# Substitutions in a minibinder against a Hyphomicrobiales histidine kinase

The site on this histidine kinase from Hyphomicrobiales posed a problem of mixed chemistry. Nonpolar side chains, which favor burial, lay among lysines, arginines and acidic residues, which need water or a polar partner. A 72-residue helical minibinder had to accommodate both. All structures and binding effects here were computed estimates, and would take experiments to confirm.

Target sequence: MLRHTLSSALVATGLMIGVAHAFEMGTRDEAVVMVQRVQERFRSAGEEATFKAVNIKEFNDHDLYPFICDFSGVVVGNGGFPALVGKNLISLRDQDGRHLTQEMISIAKGPGSGWITYKWPNPQTRKMEEKSAYIERMGDYLVGVGIYPRKH

Starting binder: MEIIKKMSKMEKRGVLDYLIESGKAGDLSKEEMKELQEEFEKDPDAVLSKFSEEQIKEGLEYFKKLLKYISQ

This is the structural model for those sequences.
Amino acid sequence: MLRHTLSSALVATGLMIGVAHAFEMGTRDEAVVMVQRVQERFRSAGEEATFKAVNIKEFNDHDLYPFICDFSGVVVGNGGFPALVGKNLISLRDQDGRHLTQEMISIAKGPGSGWITYKWPNPQTRKMEEKSAYIERMGDYLVGVGIYPRKH
Amino acid sequence: MEIIKKMSKMEKRGVLDYLIESGKAGDLSKEEMKELQEEFEKDPDAVLSKFSEEQIKEGLEYFKKLLKYISQ
Repeated sequence: MLRHTLSSALVATGLMIGVAHAFEMGTRDEAVVMVQRVQERFRSAGEEATFKAVNIKEFNDHDLYPFICDFSGVVVGNGGFPALVGKNLISLRDQDGRHLTQEMISIAKGPGSGWITYKWPNPQTRKMEEKSAYIERMGDYLVGVGIYPRKH
Repeated sequence: MEIIKKMSKMEKRGVLDYLIESGKAGDLSKEEMKELQEEFEKDPDAVLSKFSEEQIKEGLEYFKKLLKYISQ
């Protein structure tokens, strides 16, 4: 008659351990996964639905948010800063002189994916911080998700 | 509120995003966030009027700093 008690305790303990391990996944891995979720929406629902979903923060998770621009540098999606949609950032340089948008476009049109580091505001702290973003080509756009390494 | 009526649509969006990301809108579920975004699209001034004048001014100041960075 002792067949149930230990199994229930082990399942509960295992579930708590599994949650802790998922939370400790690298922030870089989370950024890649979020890009993949945006790509799936793009494949299944097309660009209009994808840009809307990004712009209403549907994909946002803590301080992770996707952004999308076309190859002319025009913002079409930004989960952290939706008010920037329509702005052309092609000439933007960060504090270190990096042409971040041009580099992102080069990554998307060249190897098709990669990482870039640049200075950008953190929407939650509202401070300029060093951001590392994973970039992927998505049709005639690039999609990115960045991490602010200090917190994740 | 008079300050809200003087803001552009882009500024109203920027202020809303400030309020959401800084936690001034509270802990919103994904469903509550979607509803808030839909309400904002229909009537931005009504949504923003739920916040204090000080919160609106803070958001506007932050958004203007962002725009200066982008325009550099």

Each mutant was made from, and compared with, the best design up to that point, called the parent. Substitutions were always in the binder.

1. R13Q replaced Arg13 in helix 2, which lay against target Pro82 and Ala83. The mutant was expected to be a weaker binder. Gln13 kept these contacts and binder Asp17 gained a hydrogen bond to the target Ala83 backbone, but binder Lys30 came near target Arg37. That repulsion may have contributed, though the local contacts offered little explanation.

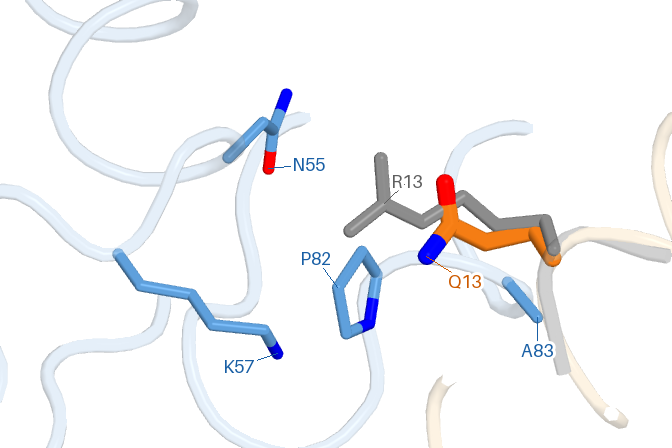
R13Q near target Pro82 and Ala83, with the old side chain gray, the new one orange and target residues blue. Each close-up shows one of several predicted models, with close polar atoms joined by dashes; only those that persist from model to model count as bonds in the text.

2. M10E and D45K came together. Met10 in helix 2 had rested on target Lys87, while Asp45 in helix 4 had no lasting target contact. The pair was predicted to be beneficial, and this mutant became the parent. Glu10 formed a salt bridge with target Lys87, and Lys45 stayed off the interface. Charge pairing was the likelier cause, although neither substitution was tested alone.

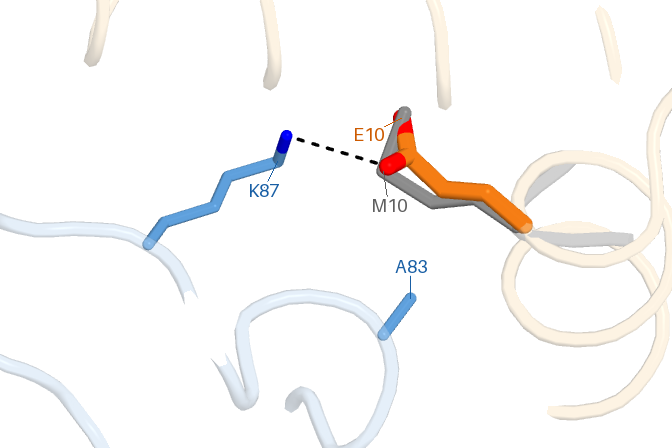
M10E with target Ala83 and Lys87.

3. E10G removed the side chain that paired with target Lys87. A weaker binder was expected. Gly10 only grazed target Ala83, so the lost salt bridge probably mattered, perhaps along with glycine's tendency to destabilize helices.

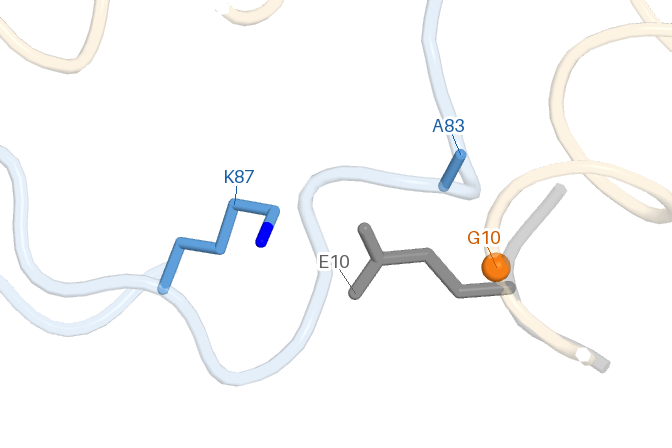
E10G beside target Ala83 and Lys87.

4. Y69L and Q72M altered the end of the binder. Tyr69 in helix 5 had packed against target Leu92, Trp120 and Met128 and hydrogen-bonded to the Lys119 backbone. Gln72, in the tail, had touched target Leu92 and bonded to the Arg93 backbone. The combination was predicted to be deleterious. Leu69 just brushed target Met128, and Met72 found no steady partner. Neither side chain could replace the hydrogen bonds, and leucine probably lacked the ring's reach, but their shares of the loss were unresolved.

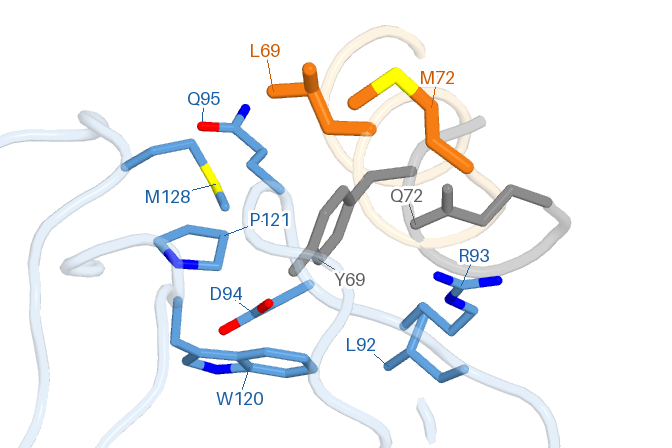
Y69L and Q72M with target Leu92, Arg93, Trp120 and Met128.

5. E21K and M33D changed two neighbors of target Lys57. Glu21 in helix 2 had formed a salt bridge with it and touched target Pro123, while Met33 in helix 3 had leaned on the lysine. The net effect was predicted to be neutral, and the parent was retained. The binder shifted, laying Lys21 against target Tyr65, Gly80, Phe81 and Pro123. Asp33 now paired with target Lys57, which lost its contacts with binder Asp17 and Ile20. Gains and losses apparently balanced.

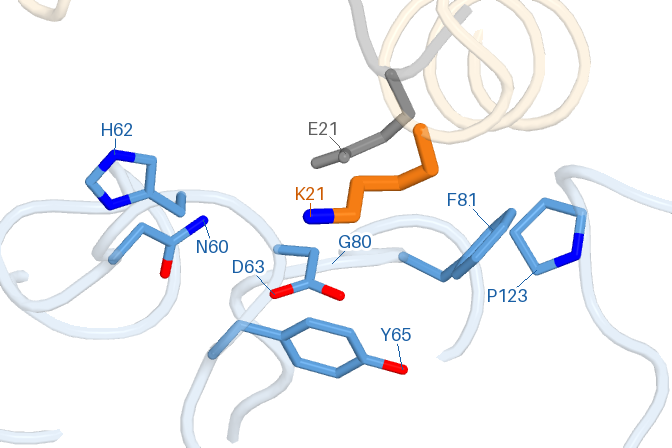
E21K among target Tyr65, Gly80, Phe81 and Pro123.

6. D17E and Y18D both fell in helix 2. Asp17 had paired with target Lys57 and touched Pro82, and Tyr18 had lain against target Arg126. This mutant was expected to be a weaker binder. Glu17 preserved the old contacts, while Asp18 and binder Glu58 formed salt bridges with target Arg126. Exposed ion pairs may have been poor compensation for aromatic packing, though the longer acid at 17 could also have been responsible.

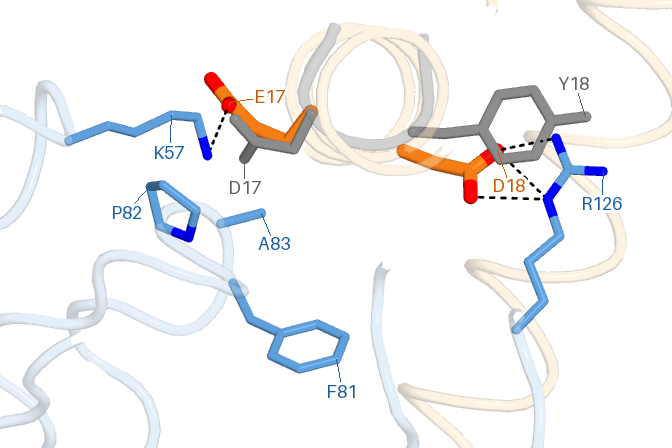
D17E and Y18D with target Lys57, Pro82 and Arg126.

7. I20Y put an aromatic ring in helix 2 where Ile20 had packed against target Lys57. It was predicted to be strongly deleterious. Tyr20 made no steady target contact, and the distant binder Gln72 lost its packing on target Leu92. The ring probably could not fit where isoleucine had met the lysine.

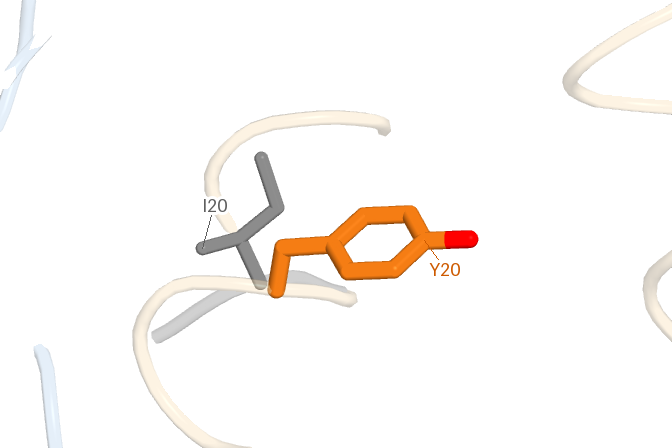
I20Y, with the old binder laid onto the new pose and no target residue close enough to draw.

8. E21D shortened the acid that met target Lys57 and Pro123, and Y62M replaced a helix 5 ring lying on target Arg126. The result was expected to be a much weaker binder. Both new residues kept those partners, but binder Gln72 lost its hold on target Leu92 and Arg93. Shorter reach at 21 or the missing ring at 62 may have mattered, but the contacts did not settle it.

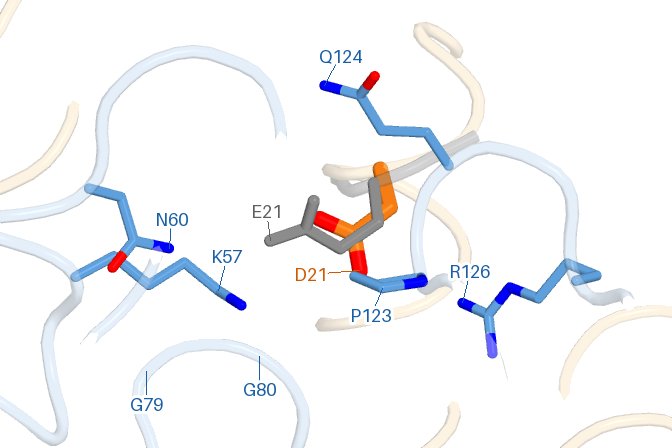
E21D with target Lys57, Pro123 and Arg126.

9. D17N and E21I removed both acids that paired with target Lys57, which had also touched target Pro82 and Pro123, respectively. Together they were predicted to be highly deleterious. No reliable binding arrangement emerged. Leaving the lysine without a nearby acid was a plausible cause, since mutant 5 had supplied a replacement when it gave up these salt bridges.

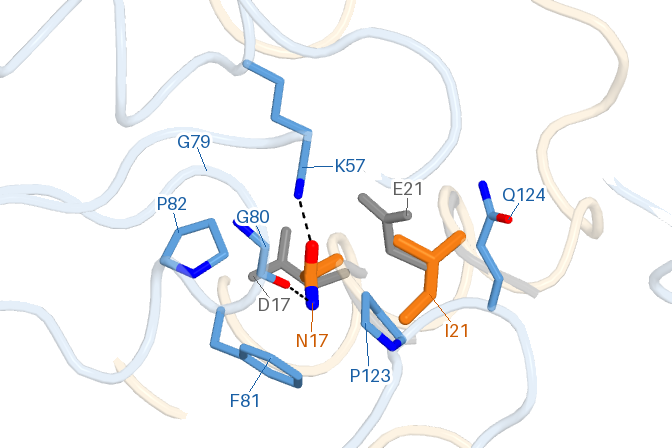
D17N and E21I near target Lys57, Pro82 and Pro123.

10. I20T and M33L replaced two nonpolar residues that rested on target Lys57. A much weaker binder was expected. Leu33 maintained contact, but Thr20 scarcely reached the lysine and binder Asp17 lost its salt bridge. Binder Gln72 also lost its contacts, while Tyr18 gained hydrogen bonds to target Arg126. As with I20Y, disturbed packing at 20 seemed a likely cause, although M33L could have contributed.

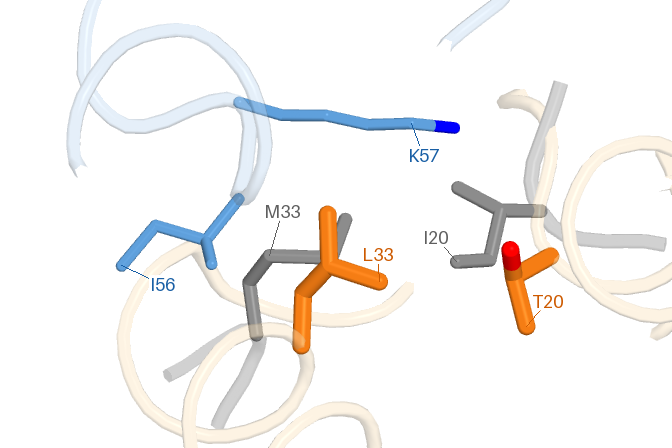
I20T and M33L with target Ile56 and Lys57.

11. D17R reversed the charge of Asp17, the partner of target Lys57 and Pro82. This substitution was predicted to be strongly deleterious. The binder moved, with Arg17 lying on target Gly80 and Phe81 and bonding to the His62 backbone. Binder Glu10 lost its salt bridge, Ile20 left target Lys57, and binder Arg13 approached that lysine. Trading attraction for repulsion probably drove the rearrangement.

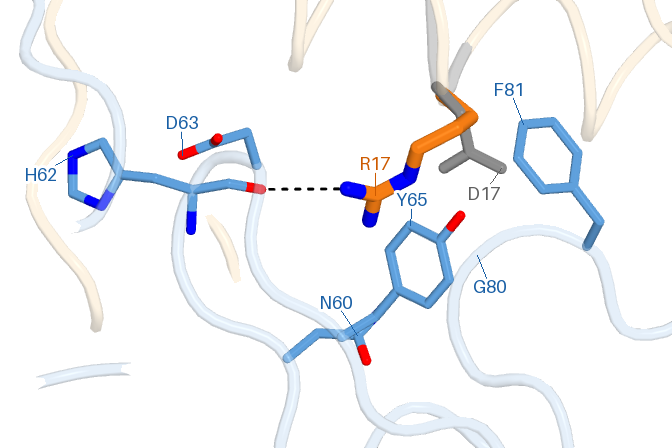
D17R near target His62, Gly80 and Phe81, with the old binder laid onto the new pose.

12. G14M added a side chain in helix 2 where Gly14 had only grazed target Ala83. The mutant was expected to be a stronger binder and became the parent, retaining M10E and D45K. Met14 packed against target Phe81 and Ala83, and the binder shifted, bringing Asp17 onto target Phe81 and Tyr18 onto target Pro123. Binder Glu21 lost its salt bridge to target Lys57, and binder Arg13 moved near that lysine. Better nonpolar coverage, perhaps helped by a steadier helix, apparently outweighed these costs.

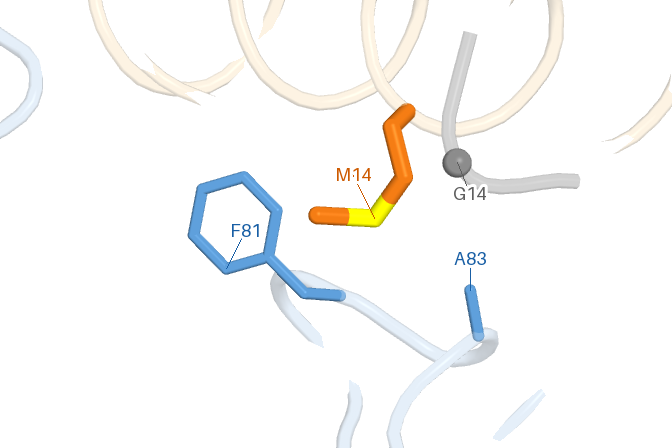
G14M with target Phe81 and Ala83.

13. M14W enlarged the residue on target Phe81 and Ala83, while E21N shortened one that now lay against target Tyr65, Gly80, Phe81 and Pro123. The prediction was that the pair would be highly deleterious. The model found no convincing placement for the binder. Tryptophan may have been too bulky, asparagine too short, or both.

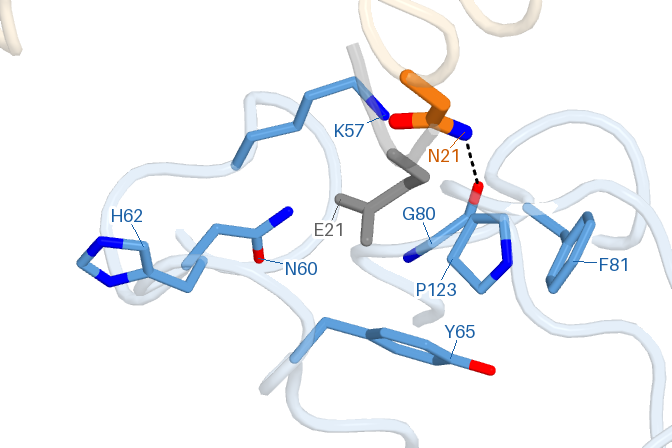
E21N with target Tyr65, Gly80, Phe81 and Pro123.

14. R13Q was tried again, now with Arg13 close to the like charge of target Lys57. This time the mutant was expected to be a much weaker binder. Gln13 had no lasting target contact, and binder Gln37 lost its packing on target Lys57. Removing a repulsion should have helped, so the contacts did not readily explain the loss. Arginine may have supported the binder's own structure.

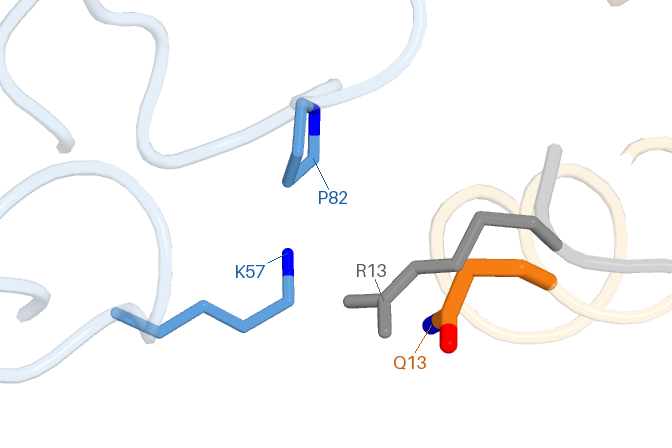
R13Q near target Lys57 and Pro82.

15. E21M replaced the acid lying on target Tyr65, Gly80, Phe81 and Pro123 with an uncharged chain of similar length. It was predicted to be neutral and was not carried forward. Met21 kept these contacts and added target Asp63. In this arrangement, reach seemed to matter more than charge.

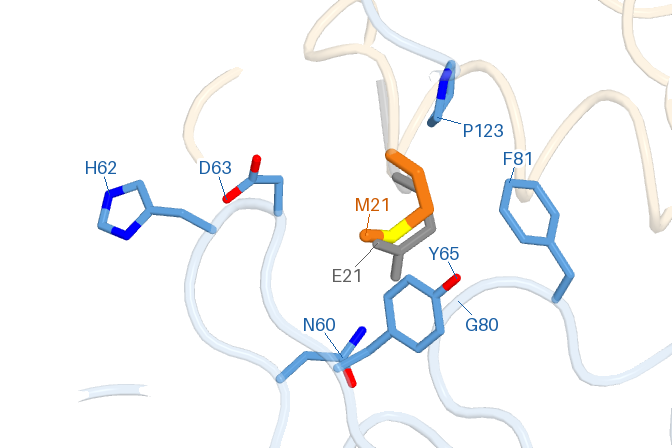
E21M among target Asp63, Tyr65, Gly80, Phe81 and Pro123.

16. L66K introduced a charge in helix 5, where Leu66 had nestled against target Leu84, Trp120 and Pro121. A far weaker binder was expected. No dependable complex was obtained, probably because lysine would have had to bury its charge in a nonpolar patch.

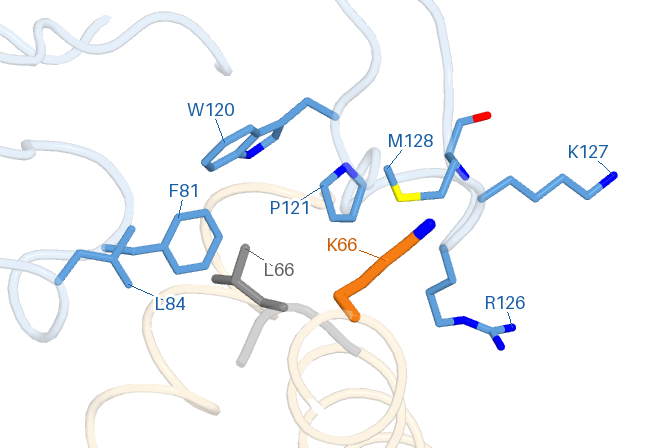
L66K laid onto the earlier design's pose, with target Leu84, Trp120 and Pro121.

The best design was mutant 12, carrying M10E, G14M and D45K. It was expected to be a much stronger binder than the starting design, and its interface was modelled with confidence.

Final binder: MEIIKKMSKEEKRMVLDYLIESGKAGDLSKEEMKELQEEFEKDPKAVLSKFSEEQIKEGLEYFKKLLKYISQ

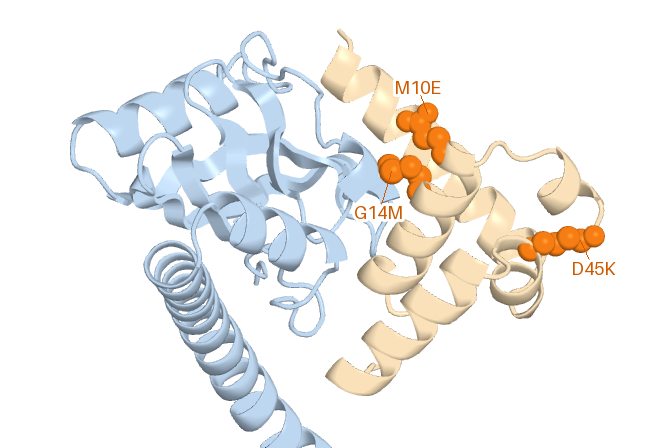
The final complex, with the target pale blue, the binder pale orange and side chains that differ from the start as orange spheres.

The predictions favored nonpolar coverage of the target by helices 2 and 5: methionine at binder position 14 on target Phe81 and Ala83, leucine at 66 against target Leu84, Trp120 and Pro121, and tyrosine at 69 reaching target Leu92, Trp120 and Met128. Binder Tyr18, Tyr62 and Gln72 also carried contacts and appeared worth keeping, although they, like Tyr69, were changed only in pairs.

Around target Lys57, the models favored binder Asp17 for charge pairing and Ile20 for packing. Position 21 tolerated long side chains of differing charge, whereas shorter ones appeared only in double mutants predicted to be deleterious. Arginine was preferred to glutamine at 13 for unclear reasons. Glutamate was preferred to glycine at 10, although its salt bridge with target Lys87 was not among the final contacts. The predictions argued against glycine at 10 or 14, arginine at 17, tyrosine at 20 and a buried charge at 66.